# Side-chain replacements in a minibinder for a Clostridium DUF2247 protein

The target is a DUF2247 family protein from Clostridium.

Target sequence: MKYTLQLLKDNNLECNWNTLYVGRQLGLISHSVVTKFALEIVEYNEDFDNELILELAWDLEEAESDRILESLINQIYGSGINEESIEWDIEKRKWRYCVLSDICKRINDEQGIYEEVEEIFSLFKYPSDMNELFRNISDKHFYSTEKQEDIVNSMKKLISKFSEKELGELNTKN

Starting binder: MQSLEEWRASLKEIIEAIEAIGSTNPKIQNRLELLQIVYRKSESWPPGAQRKVRKLAIKRGKALLAQAIDEQ

The two are predicted to dock like this:
Amino acid sequence: MKYTLQLLKDNNLECNWNTLYVGRQLGLISHSVVTKFALEIVEYNEDFDNELILELAWDLEEAESDRILESLINQIYGSGINEESIEWDIEKRKWRYCVLSDICKRINDEQGIYEEVEEIFSLFKYPSDMNELFRNISDKHFYSTEKQEDIVNSMKKLISKFSEKELGELNTKN
Amino acid sequence: MQSLEEWRASLKEIIEAIEAIGSTNPKIQNRLELLQIVYRKSESWPPGAQRKVRKLAIKRGKALLAQAIDEQ
Repeated sequence: MKYTLQLLKDNNLECNWNTLYVGRQLGLISHSVVTKFALEIVEYNEDFDNELILELAWDLEEAESDRILESLINQIYGSGINEESIEWDIEKRKWRYCVLSDICKRINDEQGIYEEVEEIFSLFKYPSDMNELFRNISDKHFYSTEKQEDIVNSMKKLISKFSEKELGELNTKN
Repeated sequence: MQSLEEWRASLKEIIEAIEAIGSTNPKIQNRLELLQIVYRKSESWPPGAQRKVRKLAIKRGKALLAQAIDEQ
């Protein structure tokens, strides 16, 4: 499933070029989201003066958009980021928080919640800090004898607990 | 070399040429809108500013015009 910047805005999280880059690398957003972000800068930023941002606003093809975005990150920040960077981890966790919150808001059936949580676990490459969440969701899915509504509510509470802890940790990192 | 006023005139000529073709291709229209935004914003630019942006806009605008002509 592909997201938009509205997901970040709905969760009161800021979007910067590293956010876009990580979202692209994780397959969470299409390159058209990067185009729109660049266009808003061209349109509304009084101090706009960067040709790479104009290139991104040009509605580039996917591969070229990704290459220009990487070049822009190097130009603005002095270096790129990779999966070992602190910046990568921060942006990855912002996206994970948003996607998990979306699952809670959008999905109201037990099978659907399990499938999306499993997909998120896989998408983020089976991070060890999600092991307990995934185990508990799986236990509810495979072994619970509760009513469907109670299972769904329990799953959403598990996801919310993980997400609240993640948001708290993001806010302490500055 | 090229003054902001001369550059703005060049960009406007390109924009008007593309508008006259009346392309219905959404990609051409989106790119035309971007050039129109750049043209409007440039009214307030300092004379020596945005040199790389100005060069890119002309290059991309000429390519867009060529594309619009080919799709006629």

Every structure and binding effect described here is a computed prediction, not a measurement.

## Asparagine at 35, isoleucine at 38

The first mutant has asparagine in place of the binder's Leu35 and isoleucine in place of Val38, and is predicted to impair binding. Ile38 sits more snugly against the target's Val42 and Leu54, while Asn35 still meets target Trp58. A polar amide may suit that ring less than leucine does, but the two effects cannot be separated.

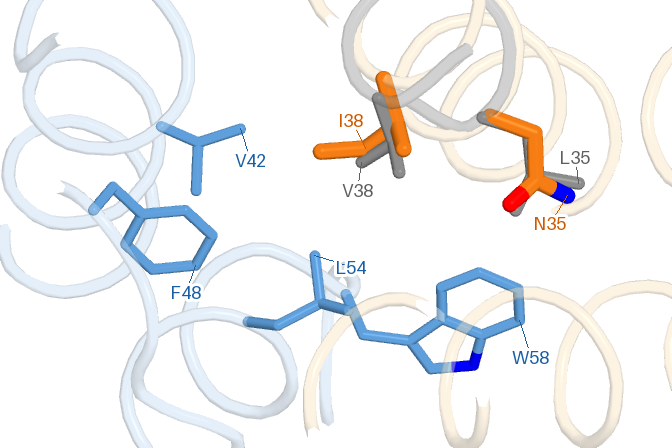
Replacements Asn35 and Ile38 near target Val42, Phe48, Leu54 and Trp58, with old side chains gray, new ones orange and target residues blue. In every panel, a dashed line is a polar contact in that particular model; the text counts only contacts that most of the models share.

## Glutamine at 31, glycine at 52

Glutamine in place of Arg31, together with glycine in place of Lys52, also impairs predicted binding. Arg31, on the binder's second helix, hydrogen-bonds to the backbone of target Trp58 and Asp59; glutamine loses the Asp59 bond. Gly52, on the third helix, hardly reaches target Glu51. Either loss could matter.

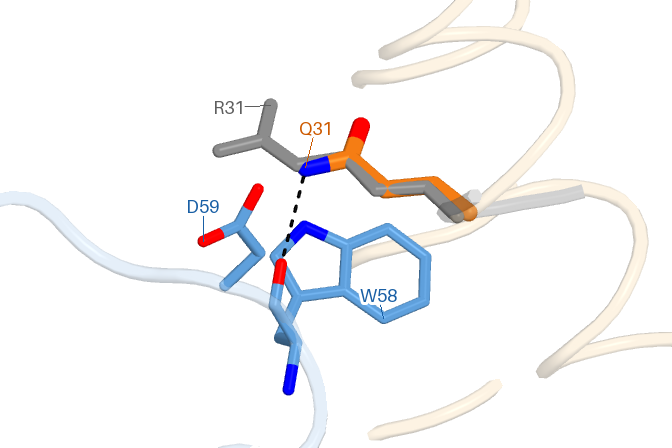
Gln31 with target Trp58 and Asp59.

## Alanine at 34, lysine at 60

Binding is predicted to suffer with alanine in place of Leu34 and lysine in place of Arg60. Leucine rests against the target's Leu54, Ala57 and Trp58, a nonpolar patch that alanine only grazes. Lys60 keeps the salt bridge to target Glu55 but drops the one to Glu64, so both replacements give something up.

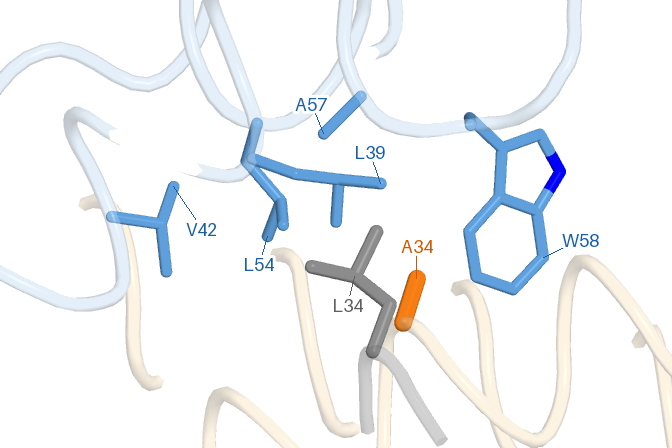
Ala34 among target Leu39, Val42, Leu54, Ala57 and Trp58.

## Tyrosine at 52

Tyrosine in place of Lys52 is predicted to impair binding sharply. Both side chains lie against the target's Glu51, so contacts alone do not explain the drop. Losing a positive charge beside an acidic surface is one possibility.

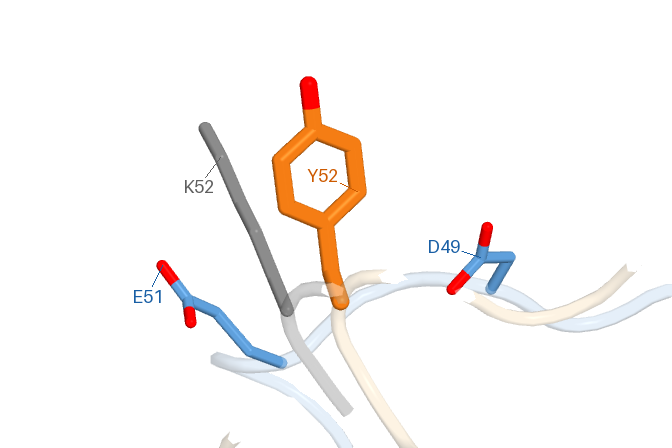
Tyr52 beside target Asp49 and Glu51.

## Histidine at 35

With histidine in place of Leu35, predicted binding is severely impaired. The mutant cannot be placed reliably on the target, so its contacts are unknown. Leucine leans on target Trp58, and a stiffer, more polar ring plausibly fits there poorly.

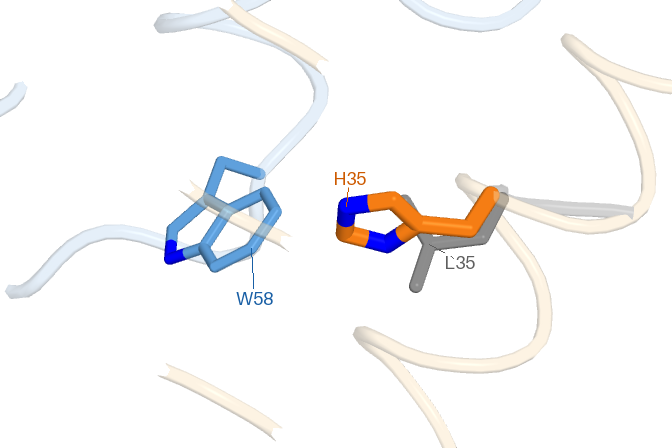
His35 and target Trp58.

## Arginine at 52

Arginine in place of Lys52 is predicted to impair binding. Yet it adds a salt bridge to target Glu51 and a hydrogen bond to the backbone of target Asp49. The binder's Gln50 meanwhile trades its bond to target Phe48 for others along the same loop. That rearrangement may carry a cost; positive charge at 52 is evidently not enough.

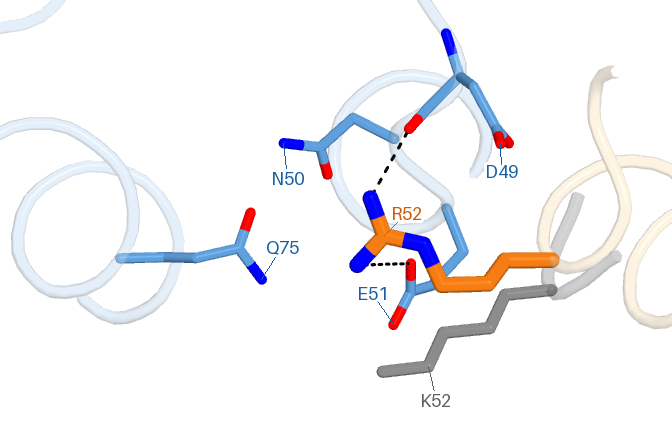
Arg52 near target Asp49, Asn50, Glu51 and Gln75.

## Arginine at 41

A mutant with arginine in place of Lys41 is predicted to improve binding, and becomes the incumbent, the best design so far. Lysine bonds to the backbone of target Glu43 and forms a salt bridge with Glu46. Arginine gives up that bridge, but lies against Glu43 and bonds to the backbone of both Glu43 and Asn45. Its broad guanidinium group probably suits the carbonyls at the end of this target helix.

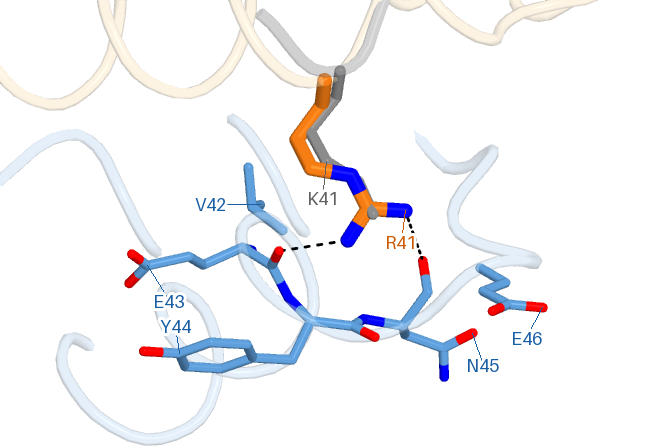
Arg41 alongside target Val42, Glu43, Tyr44, Asn45 and Glu46.

## Aspartate at 50

Compared with the new incumbent, aspartate in place of Gln50 greatly impairs predicted binding. From a binder loop, glutamine hydrogen-bonds to the backbone of target Phe48 and rests on Asp49. Aspartate loses the bond and only brushes Asp49. It cannot donate a hydrogen bond, and this acidic target loop likely repels it.

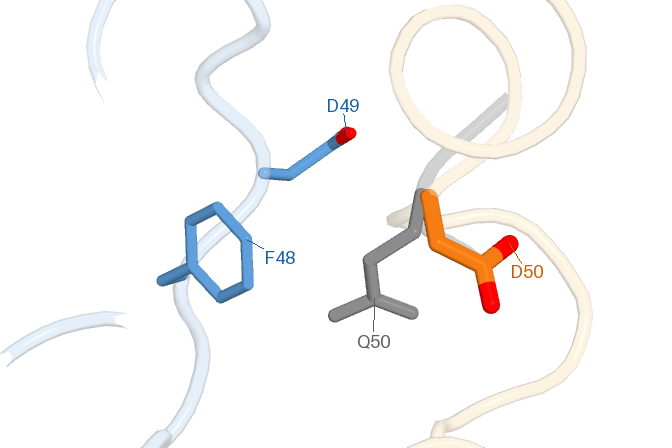
Asp50 with target Phe48 and Asp49.

## Arginine at 53

Arginine in place of Val53 is predicted to impair binding badly, and no dependable bound structure emerges. Valine nestles against the target's Phe48, Asp49, Asn50 and Glu51. Despite the nearby acids, there may be too little room for a long, charged side chain.

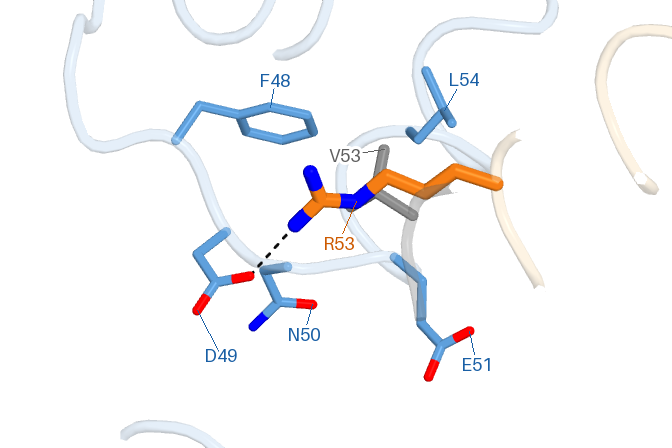
Arg53 by target Phe48, Asp49, Asn50, Glu51 and Leu54.

## Leucine at 60

Predicted binding improves with leucine in place of Arg60. The salt bridge to target Glu55 disappears, but leucine keeps the contact with Trp58 and also reaches Leu54. Elsewhere, binder Trp45 settles against target Phe48. Covering the nonpolar patch seems worth more than the ion pair, and Leu60 joins Arg41 in the incumbent.

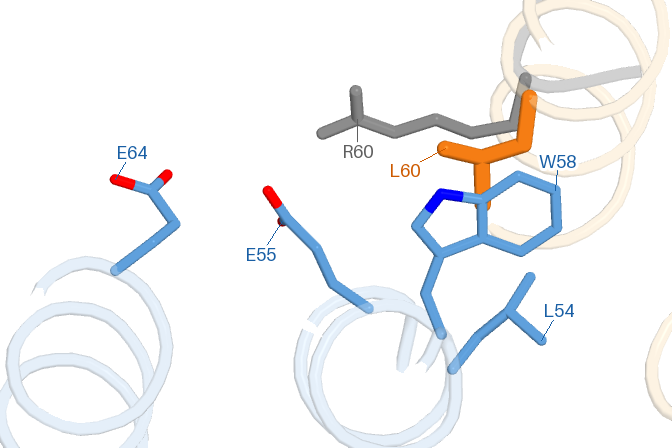
Leu60 with target Leu54, Glu55, Trp58 and Glu64.

## Arginine at 37

Arginine in place of Ile37 is predicted to impair binding substantially. Isoleucine presses against target Glu43, whereas arginine forms no salt bridge and only skims Glu43 and Leu39. Binder Trp45 also leaves target Phe48. A close fit appears to count for more here than opposite charge.

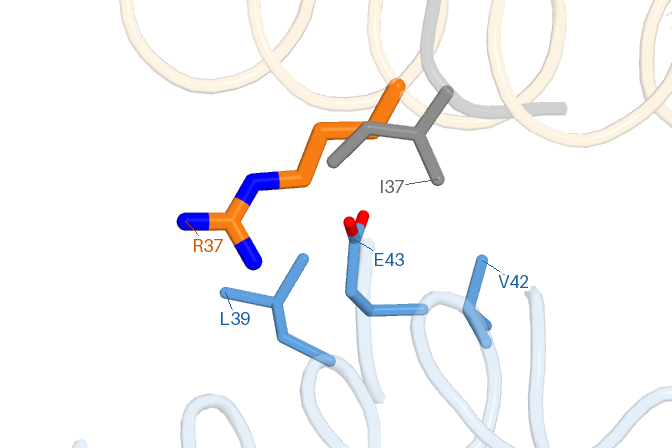
Arg37 near target Leu39, Val42 and Glu43.

## Valine at 60

With valine in place of Leu60, the prediction is for heavily impaired binding. The shorter side chain touches target Trp58 but misses Leu54. Binder Arg31 also loses its bond to the Trp58 backbone, and binder Trp45 its contact with target Phe48. The position seems to need reach as well as nonpolar character.

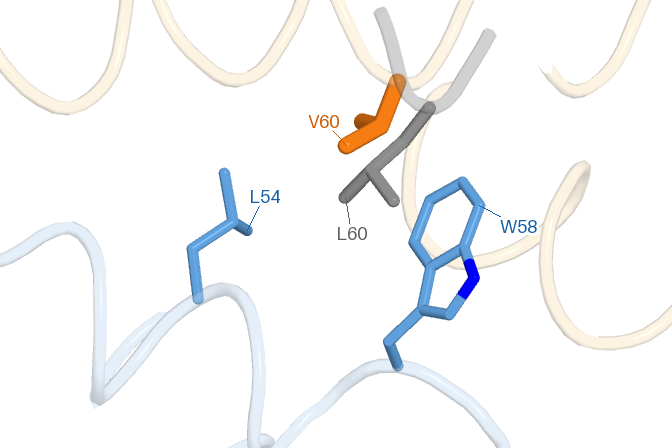
Val60 with target Leu54 and Trp58.

## Lysine at 40, valine at 60

Combining lysine in place of Arg40 with valine in place of Leu60 is predicted to impair binding severely, leaving the binder's placement uncertain. In the incumbent, Arg40 forms a salt bridge with target Glu43, and Leu60 spans target Leu54 and Trp58. Since Val60 fares badly alone, this says little about lysine.

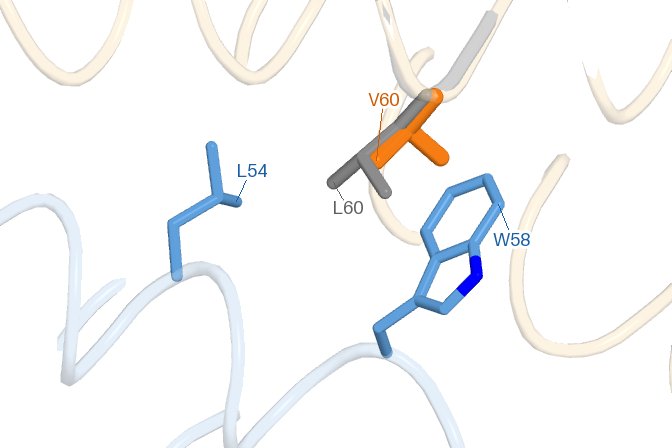
Val60 near target Leu54 and Trp58, with the mutant overlaid on the earlier design's pose.

## Leucine at 38, asparagine at 50

Leucine in place of Val38 and asparagine in place of Gln50 are together predicted to improve binding, and both enter the incumbent. Leu38 fits against target Val42 and Leu54, which valine scarcely reaches. Asn50 keeps the bond to the target's Phe48 backbone, adds bonds to the backbone of Glu46 and Asp49, and links to Asp47 through its own backbone.

Nearby, binder Ala49 and Arg51 also engage this loop, while Trp45 shifts from target Phe48 to Glu46. Asparagine is about the size of aspartate, but neutral and able to donate hydrogen bonds, which may explain the contrast. Neither replacement is tested alone, so they share the credit.

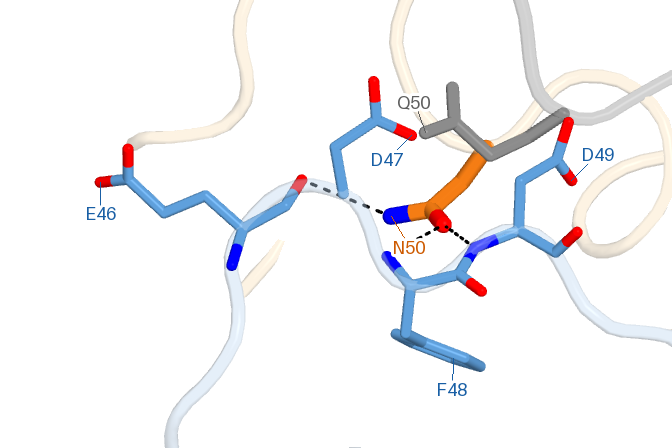
Asn50 with target Glu46, Asp47, Phe48 and Asp49.

## Glycine at 34, phenylalanine at 37

Predicted binding is greatly impaired by glycine in place of Leu34 with phenylalanine in place of Ile37, and no trustworthy complex results. Glycine removes the side chain covering target Leu54, Ala57 and Trp58, and may loosen the helix. Phenylalanine could crowd target Glu43. Either might be responsible.

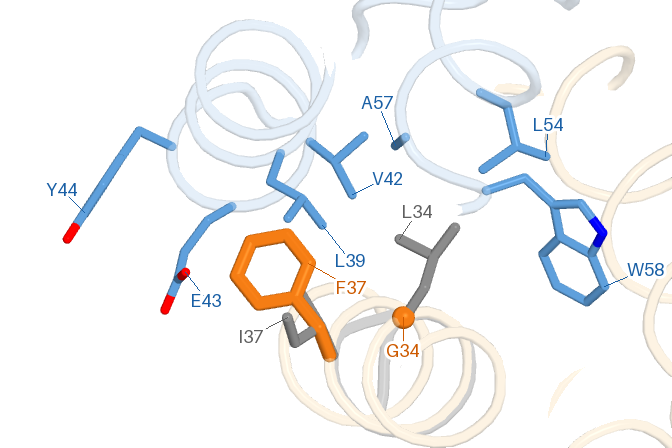
Gly34 and Phe37 overlaid on the earlier design's pose, with target Leu39, Val42, Glu43, Tyr44, Leu54, Ala57 and Trp58.

## Isoleucine at 53

Isoleucine in place of Val53 is predicted to impair binding. It retains valine's contacts and adds target Leu54, but the binder's Trp45, Ala49 and Asn50 lose interactions with target Glu46 and Asp47. The extra bulk may nudge the two loops apart.

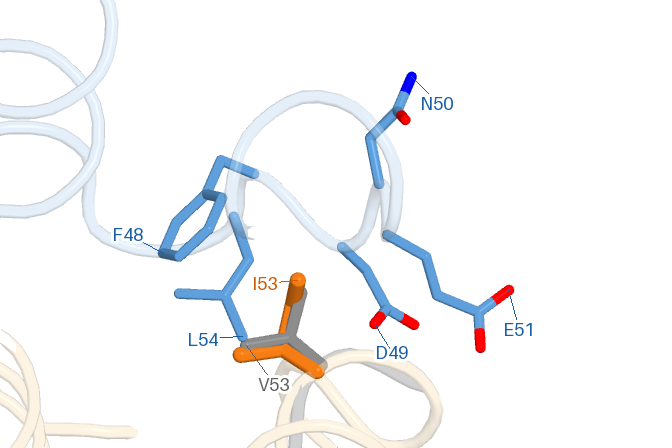
Ile53 among target Phe48, Asp49, Asn50, Glu51 and Leu54.

## The resulting design

The best design overall carries Leu38, Arg41, Asn50 and Leu60. It is predicted to bind far better than the starting binder, with a confidently modelled interface.

Final binder: MQSLEEWRASLKEIIEAIEAIGSTNPKIQNRLELLQILYRRSESWPPGANRKVRKLAIKLGKALLAQAIDEQ

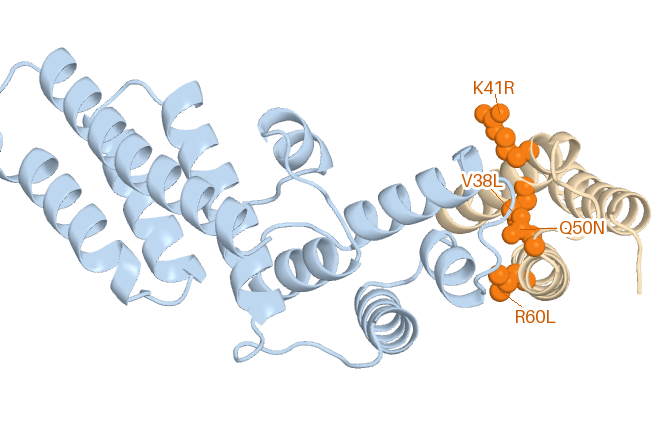
The final complex, with the target pale blue, the binder pale orange and side chains that differ from the start as orange spheres.

## What this target wants

The predictions favor nonpolar cover for the target's Val42, Leu54, Ala57 and Trp58, supplied by binder leucines 34, 35, 38, 56, 60 and 64. Leu60 has the clearest support, outdoing both arginine and valine. Ile37 suits the side of target Glu43, and compact Val53 suits the area around target Phe48.

Around this core, they favor hydrogen-bond donors aimed at the target's backbone: binder Arg41 at Glu43, Asn50 along the loop from Glu46 to Asp49, and Arg31 at Trp58 and Asp59. Binder Lys27 and Arg40 contribute salt bridges, and lysine remains the preferred residue at 52.

The predictions argue against histidine at binder position 35, arginine at 37, aspartate at 50, tyrosine or arginine at 52 and extra bulk at 53. Shrinking Leu34 also looks unfavorable, though it is only tested alongside other replacements. Acidic as this surface is, modelled binding seems to reward fit and backbone hydrogen bonds more than added positive charge.